Target, a two-component system response regulator from Lewinellaceae: MYTNQILLAEDDTTDAEFFRRALSRLDSPPELVWCKNGVEALEGLATYSETASLPRLAILDIKMPGMSGLEVLEKLKSDARTKDMPVIIMSSSDEPQDIARAYDYGANGYLVKPSRFQDLRELVGSINYFWIKTNRLRPASS

Starting antibody Fv: VH: QVQLQQSGPELVRPGVSVKISCKGSGYTFTDSGMHWVKQSHAESLEWIGVIFPETRRTNYNQKFKDKATMTVDISSSTAYLELARLTSEDSAIYYCARENDDTLVIDYWGQGTLVTVSS VL: DIVMTQTPKFLLVSAGDKVTITCKASQSIQDNLTWYQQKPGQSPKLLIYYVSNRFTGVPDRFTGSGYGTDFTFTISTVQAEDLAVYFCQQGISRPWTFGGGTKVEIK

A model of the two together, with the target as the first chain:
């Protein structure tokens, strides 16, 4: 089952706070679950999978201490319990090779972090509209 | 009118701690991050960090991680900077500065608090 | 950390002169550059944010331009009250860092 939550894996406290602030300005926003590194994200999602409860969307930064967002993405998409959960990358990198690797590992999308908060608010609104309000998640096979 | 009123000057001996206050008025205190900046001399500004009052989350410049502690009291709309184990290198003017909640740049500064560490 | 190199360090000018200050970042900061004015004995005040946007109440003689690593701040016709130290600051990467300042004096 899917909860009305976005999991954000982001090691920079300020970037996480700006995302939260942009999200909080939406009408009826999903809950934000912030993980400060890749290990914390995997451990949290593993616990969710065991209780048959996943966030509707995971957003991963690529560059994090220890386990990178690409490593987290690869593990999530290779695990039958999490492979159908949408996972998008949100990164400061616009390098074609980073984008290509994210899609090779099964990313559902790749977004470049905006430099201005107004652009971040617009992007977060678009994320919510598509991934939370419009997108239909794979039904449980029950 | 946005105003940031800081506590008065501090003259202290090495090894003690000091706690500087910054009272915000004229805006919703919880809507904006509060930054702290050190000015050692006229041309040396260093960002210490930011605290987000609503969540109490902080982001410190690594240089100040073991020196500075930022806290807030939402009920009094006041931010605090505590400086630990002071040395002569900590003598400076310390500013609080408000982050605009729309542009995320610093738009208003406190008047500054002079900290003097005498040997 | 992103190093902000500000030139010149000092300008002595006459009222009515054009003042030009440059700020160079050690890596791209895109358009996330802010200019502050600090008059003697005062705290810094915001002049320009995101390269070229004047803050409320800032006269139009203050302008900014640039993108990436090279930025320029201009006072088109300097006035006596513009005596101050001017700082650039990048806000794209933590820690936020400031330029070393430019002291502008009016003779």
């Amino acid at each position: 089952m899917y909860t009305n939550q976005i999991l954000l894996a982001e090691d920079d406290t300020t970037d996480a706070e700006f995302f939260r602030r942009a999200l909080s300005r939406l009408d009826s926003p999903p809950e934000l679950v912030w993980c400060k590194n890749g290990v914390e994200a995997l451990e949290g999602l593993a616990t969710y999978s065991e209780t048959a409860s996943l966030p509707r969307l995971a957003i991963l930064d690529i560059k994090m201490p220890g386990m990178s967002g690409l490593e987290v993405l690869e593990k999530l998409k290779s695990d039958a319990r999490t492979k159908d959960m949408p996972v998008i990358i949100m990164s400061s990198s616009d390098e074609p090779q980073d984008i290509a690797r994210a899609y090779d590992y099964g990313a559902n999308g790749y977004l470049v972090k905006p430099s201005r908060f107004q652009d971040l608010r617009e992007l977060v609104g678009s994320i919510n509209y598509f991934w939370i309000k419009t997108n239909r998640l794979r039904p449980a096979s029950s | 009118q946005v105003q940031l009123q800081q506590s008065g000057p501090e003259l202290v001996r090495p090894g003690v701690s000091v706690k500087i206050s910054c009272k915000g008025s004229g805006y919703t205190f919880t809507d904006s991050g509060m930054h702290w900046v050190k000015q050692s001399h006229a041309e040396s500004l260093e960002w210490i960090g930011v605290i987000f009052p609503e969540t109490r989350r902080t982001n410190y410049n690594q240089k100040f991680k073991d020196k500075a502690t930022m806290t807030v009291d939402i009920s009094s709309s006041t931010a605090y900077l505590e400086l630990a184990r002071l040395t002569s290198e900590d003598s400076a003017i310390y500013y609080c500065a408000r982050e605009n909640d729309d542009t995320l740049v610093i738009d208003y500064w406190g008047q500054g608090t002079l900290v003097t560490v005498s040997s | 950390d992103i190093v902000m190199t500000q030139t010149p360090k000092f300008l002595l000018v006459s009222a009515g002169d054009k003042v030009t200050i440059t700020c160079k970042a050690s890596q791209s900061i895109q358009d996330n550059l802010t200019w502050y004015q600090q008059k003697p004995g005062q705290s810094p005040k915001l002049l320009i944010y995101y390269v070229s946007n004047r803050f409320t109440g800032v006269p139009d003689r203050f302008t900014g331009s640039g993108y990436g690593t090279d930025f320029t701040f201009t006072i088109s016709t300097v006035q006596a009250e513009d005596l101050a130290v001017y700082f650039c600051q990048q806000g794209i990467s933590r820690p936020w860092t400031f330029g070393g300042g430019t002291k502008v004096e009016i003779k």

Binder residues carry H: for heavy chain or L: for light chain, and target residues have no prefix. Numbering is sequential along each chain. The site includes acidic Asp12, Asp15 and Glu17, polar Thr13, Thr14 and Ser115, aromatic Phe18 and Phe117, and basic Arg20, Arg21, Arg25, Arg116 and Arg121.

All structures and outcomes here are computed, so real binding may differ. Each round modifies the parent, the best design so far.

## Round 1

Q: What do H:p.Asp31Gln and H:p.Thr55Glu do together?

A: Predicted affinity decreases sharply. In the parent, H:Asp31 only grazes Arg21, while H:Thr55 hydrogen-bonds to Glu17 and rests against Arg20. The variant has no reliable modelled placement. Glu17 may repel the new glutamate, but neither substitution is tested alone.

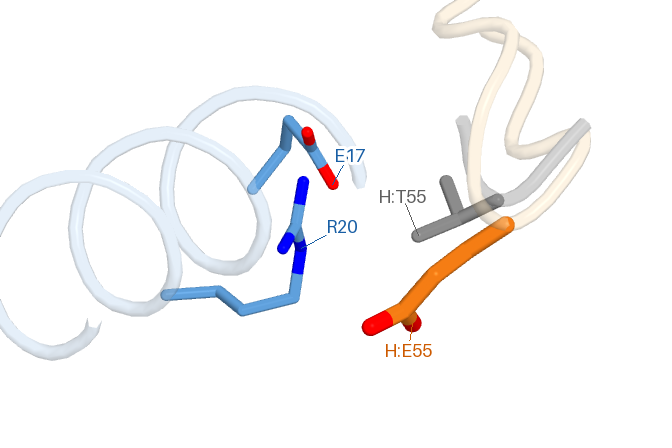
H:p.Thr55Glu near Glu17 and Arg20, with the old side chain gray, the new one orange and target residues blue. In every panel, a dashed line is a polar contact in that particular model; the description keeps to bonds found in a majority of the models.

## Round 2

Q: How does H:p.Leu104Phe fare with L:p.Asp31Thr?

A: The pair is far inferior by the score. H:Leu104 lies against Phe18 and Phe117, and L:Asp31 bonds to Ser115 and Arg116. The variant cannot be placed confidently, so crowding and a lost charge pair are only possible causes.

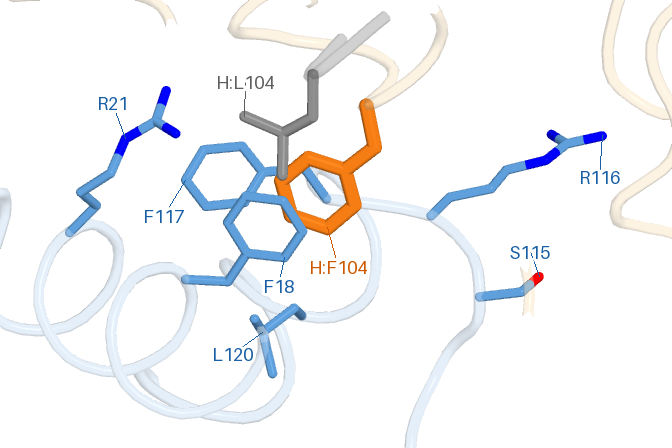
H:p.Leu104Phe beside Phe18, Arg21 and Phe117.

## Round 3

Q: What follows from H:p.Glu99Asp in CDR-H3?

A: Predicted affinity increases, and this becomes the parent. The shorter acid keeps the salt bridge to Arg21 but stops touching Phe18, while H:Leu104 gains contact with Arg21. Aspartate may supply the charge without pressing a carboxylate against an aromatic ring.

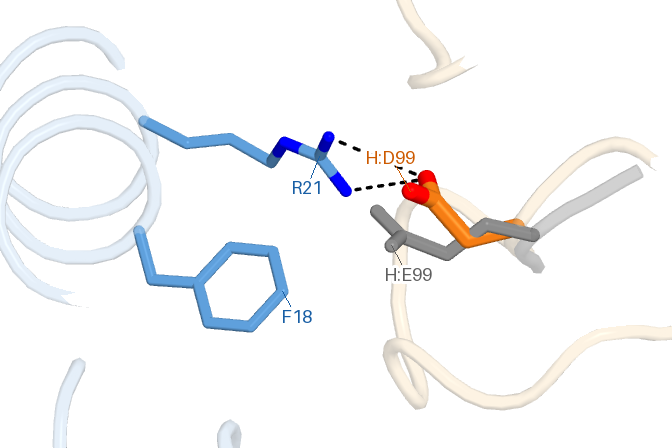
H:p.Glu99Asp with Phe18 and Arg21.

## Round 4

Q: What about H:p.Arg57Tyr with L:p.Arg94Val?

A: They are expected to hurt. H:Tyr57 retains contact with Trp34 but loses the salt bridge to Glu17. L:Val94 gives up bridges to Asp12 and Asp15 and only skims Asp12 and Thr14. Their separate effects are unknown.

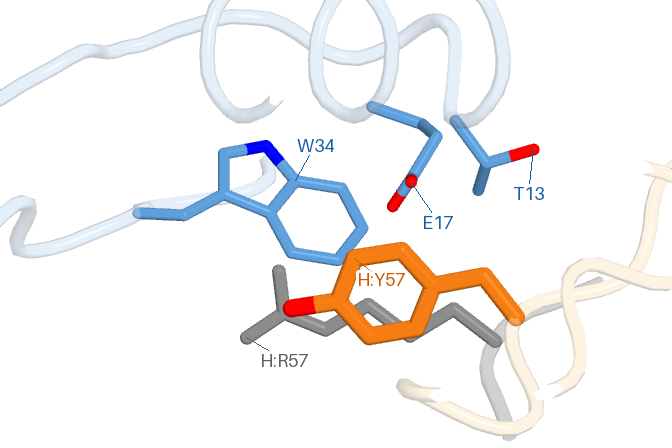
H:p.Arg57Tyr among Thr13, Glu17 and Trp34.

## Round 5

Q: Does lengthening an acid through L:p.Asp31Glu matter?

A: Predicted affinity is essentially unchanged, so the parent stays. Glutamate keeps the Ser115 hydrogen bond and Arg116 packing, but loses the Arg116 salt bridge and approaches the like-charged Asp119. The retained contacts may be enough.

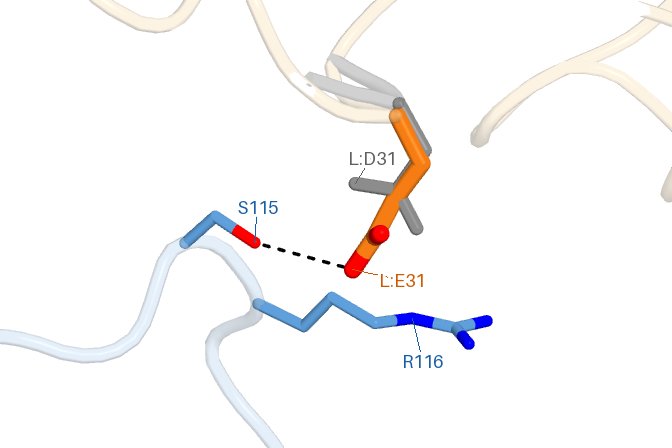
L:p.Asp31Glu beside Ser115 and Arg116.

## Round 6

Q: How do H:p.Arg57Lys and L:p.Arg94Leu compare with the parent?

A: The combination is inferior by the score. Both positions lose their salt bridges: lysine scarcely reaches Glu17, and leucine makes a backbone hydrogen bond to Thr14. H:Phe52 also leaves Thr14 and Phe18, suggesting a wider shift that cannot be assigned to either substitution.

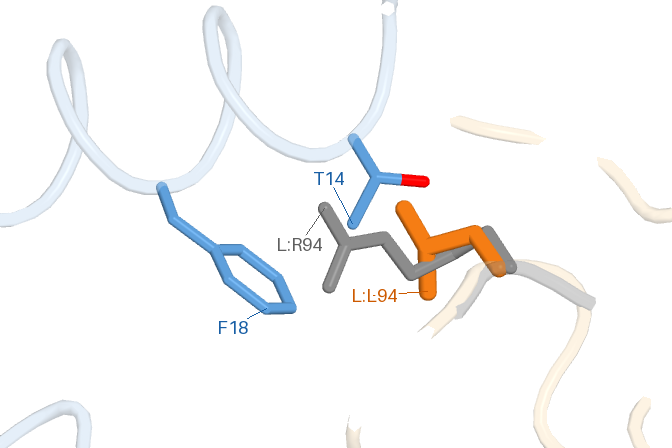
L:p.Arg94Leu near Thr14 and Phe18, with the old binder overlaid on the new pose.

## Round 7

Q: What does adding a hydroxyl through H:p.Phe52Tyr do?

A: Predicted affinity decreases. The original CDR-H2 ring sits against Thr14, Glu17 and Phe18. Tyrosine adds a hydrogen bond to Thr14 but loses Phe18, and H:Thr55 parts from Glu17. The new bond apparently does not repay the disturbed packing.

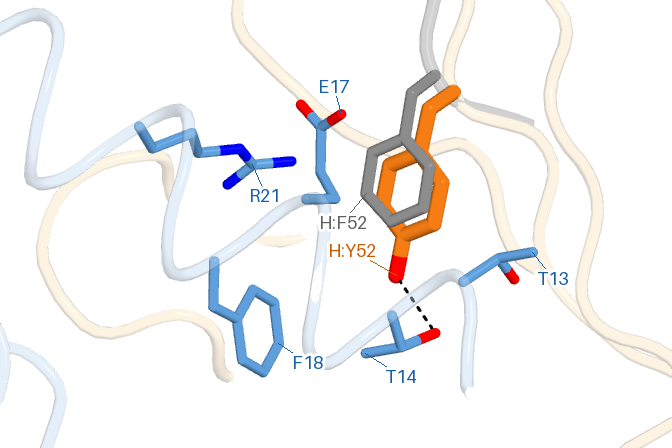
H:p.Phe52Tyr with Thr14, Glu17 and Phe18.

## Round 8

Q: How does H:p.Asp102Trp fare in CDR-H3?

A: It is expected to hurt. The parent's aspartate forms a salt bridge with Arg25, whereas tryptophan lies against Arg25 and Arg121. This basic patch seems to favor an opposite charge over a large neutral surface.

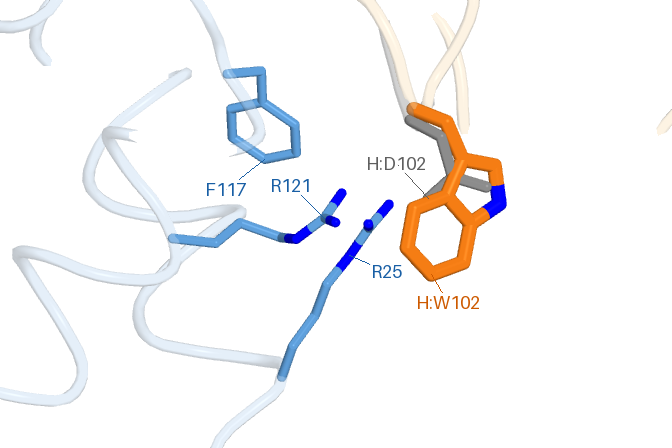
H:p.Asp102Trp near Arg25, Phe117 and Arg121.

## Round 9

Q: What comes of pairing H:p.Thr55Ile with H:p.Thr58Ser?

A: The variant is about level by the score and is not kept. Isoleucine still touches Glu17 and Arg20 but lacks the hydroxyl that bonded to Glu17. H:Ser58 loses the backbone hydrogen bond to Thr13. These bonds appear dispensable, though the substitutions could offset each other.

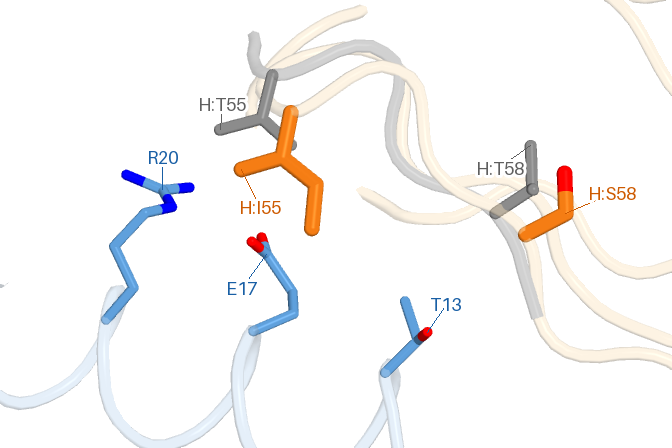
H:p.Thr55Ile and H:p.Thr58Ser with Thr13, Glu17 and Arg20.

## Round 10

Q: And H:p.Thr58Val alone?

A: Predicted affinity holds roughly steady, and the parent stays. Valine resembles threonine in shape and preserves the hydrogen bond to Thr13. That bond uses the binder's backbone, which probably explains why the hydroxyl can go.

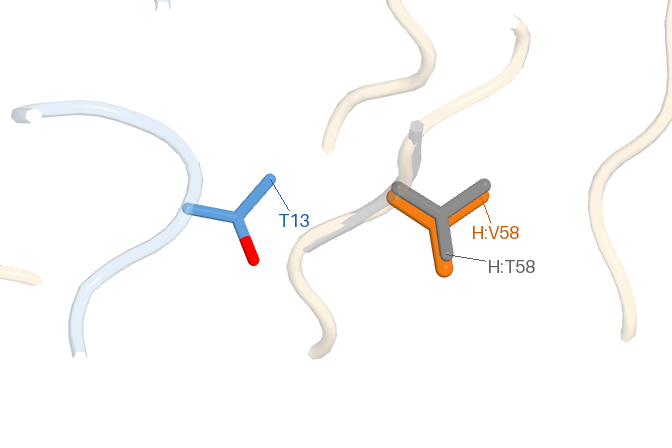
H:p.Thr58Val next to Thr13.

## Round 11

Q: What is the effect of L:p.Arg94His in CDR-L3?

A: It is inferior by the score. Salt bridges to Asp12 and Asp15 give way to a hydrogen bond and packing with Asp12, while Thr14 contact remains. H:Asn59 loses contact with Thr13. A rigid ring may fit awkwardly here, but the contacts do not settle the cause.

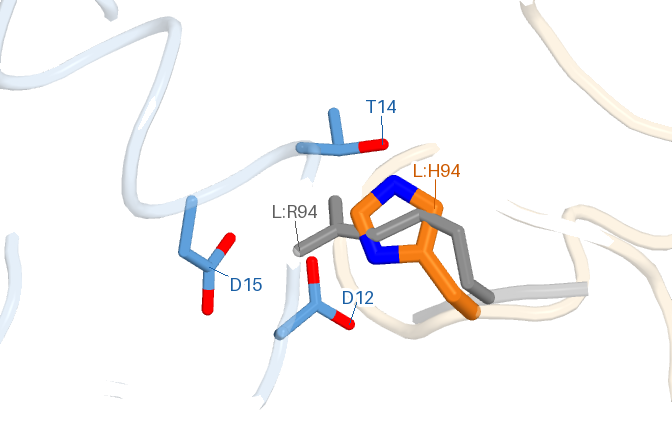
L:p.Arg94His among Asp12, Thr14 and Asp15.

## Round 12

Q: What happens with H:p.Gly33Glu in CDR-H1?

A: Predicted affinity decreases greatly. Glycine hardly reaches Arg21, and glutamate forms a salt bridge with it. However, H:Leu104 loses Arg21, and H:Thr58 and H:Asn59 lose contacts with Thr13. A side chain where there was none may displace its neighbors, outweighing an attractive charge pair.

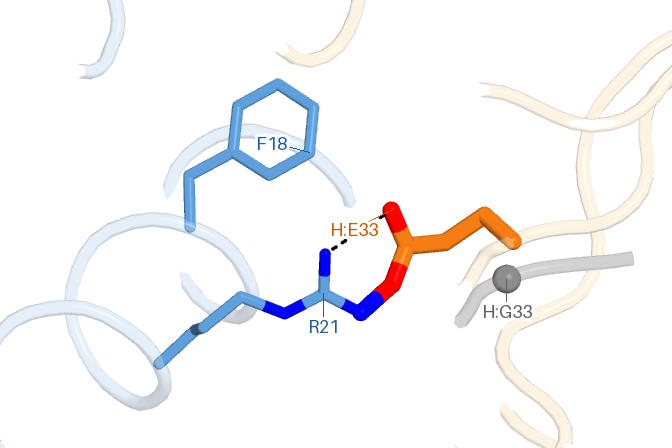
H:p.Gly33Glu beside Phe18 and Arg21.

## Round 13

Q: How does the design respond to H:p.Phe52Asn?

A: The substitution is expected to hurt badly. A small polar amide replaces the ring that meets Thr14, Glu17 and Phe18, and no dependable arrangement of the complex emerges. The ring is likely an anchor.

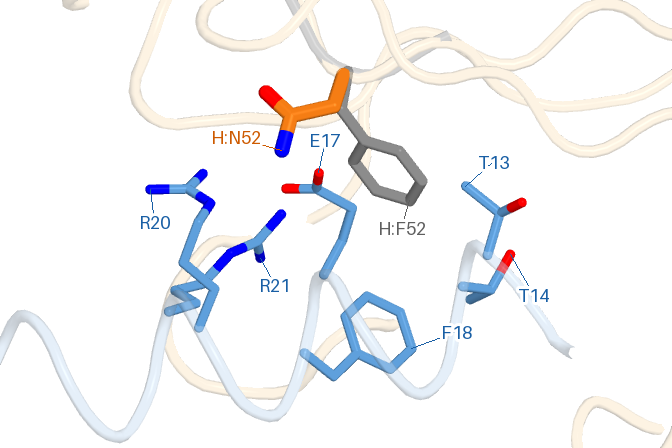
H:p.Phe52Asn near Thr14, Glu17 and Phe18, with the variant overlaid on the parent's pose.

## Round 14

Q: What do H:p.Asn59Leu and L:p.Asp31Leu do in combination?

A: They are far inferior by the score. In the parent, H:Asn59 hydrogen-bonds to Asp12 and Thr14, while L:Asp31 engages Ser115 and Arg116. Leucine side chains cannot make these polar bonds, a plausible cause, although the variant's placement is uncertain and either substitution could dominate.

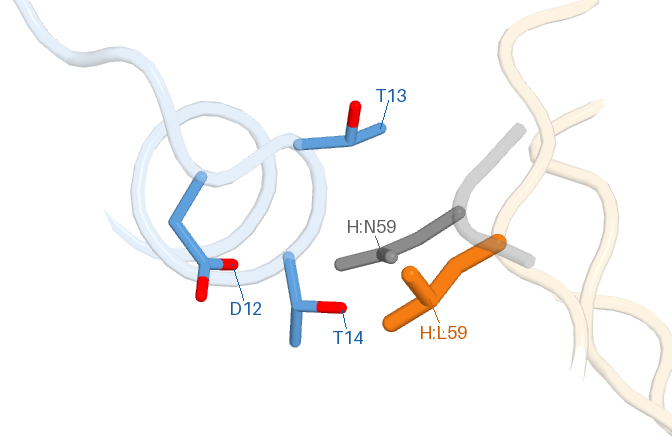
H:p.Asn59Leu with Asp12, Thr13 and Thr14.

## Round 15

Q: Where does L:p.Arg94Thr leave the design?

A: It is superior by the score and becomes the parent. Threonine trades the salt bridges to Asp12 and Asp15 for a hydrogen bond to Asp12 and still touches Thr14, while L:Trp96 gains contact with Phe18. Since histidine also bonds to Asp12, the advantage may lie in threonine's compactness letting the neighboring ring settle.

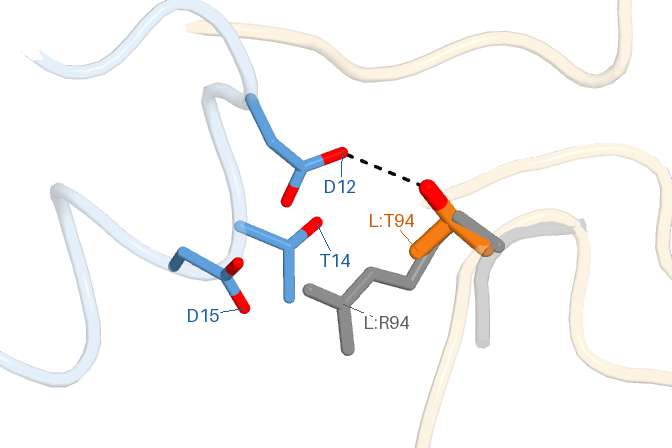
L:p.Arg94Thr among Asp12, Thr14 and Asp15.

## Round 16

Q: What results from H:p.Leu104Ala with L:p.Gln30Arg?

A: Predicted affinity increases greatly, and both are kept. H:Ala104 still meets Phe18 and Phe117 but no longer Arg21. L:Arg30 retains glutamine's contact with Ser115 and adds a hydrogen bond to the Lys113 backbone. Elsewhere, H:Asp102 pairs with Arg121, L:Tyr50 bonds to the Phe117 backbone, and L:Ile92 touches Ser115. The smaller residue may allow closer seating while arginine extends the interface, but the credit belongs to the pair.

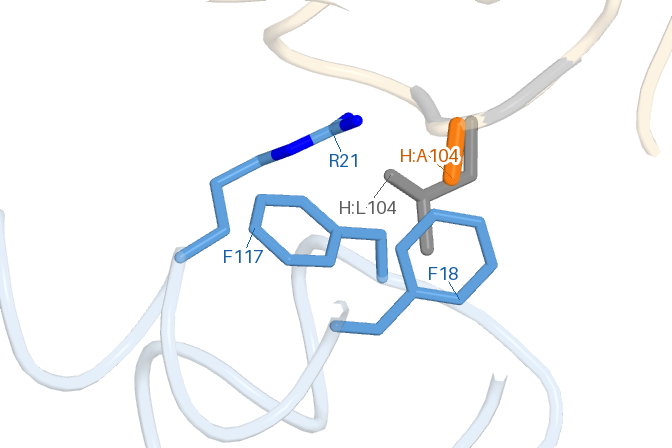
H:p.Leu104Ala beside Phe18, Arg21 and Phe117.

## The resulting design

The best design overall carries H:p.Glu99Asp, H:p.Leu104Ala, L:p.Gln30Arg and L:p.Arg94Thr, and is far superior to the start by the score.

Its sequence: VH: QVQLQQSGPELVRPGVSVKISCKGSGYTFTDSGMHWVKQSHAESLEWIGVIFPETRRTNYNQKFKDKATMTVDISSSTAYLELARLTSEDSAIYYCARDNDDTAVIDYWGQGTLVTVSS VL: DIVMTQTPKFLLVSAGDKVTITCKASQSIRDNLTWYQQKPGQSPKLLIYYVSNRFTGVPDRFTGSGYGTDFTFTISTVQAEDLAVYFCQQGISTPWTFGGGTKVEIK

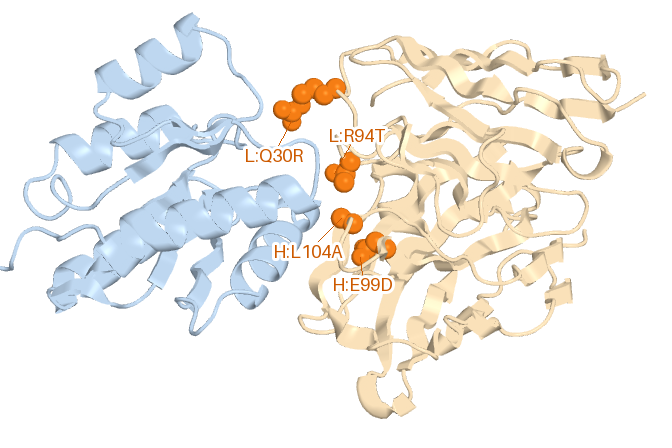
The whole final complex, with the target pale blue, the binder pale orange and side chains that differ from the start as orange spheres.

The predictions favor nonpolar packing around Phe18, supplied by H:Phe52, H:Ala104 and L:Trp96. Beside it, they favor short acids: H:Asp99 for Arg21, and H:Asp102 for Arg25 and Arg121. Near Asp12, compact, polar L:Thr94 is preferred to arginine or histidine.

Paired substitutions give less direct support for the small H:Ala104, for L:Arg30 reaching Lys113, for H:Arg57 opposite Glu17, and for H:Asn59 bonding to Asp12 and Thr14. L:Asp31 tolerates glutamate, and H:Thr58 tolerates valine.

The predictions argue against making H:Phe52 more polar, putting glutamate in place of H:Gly33, or exchanging the charge of H:Asp102 for aromatic bulk. An added hydrogen bond or salt bridge is expected to help only if the surrounding fit survives.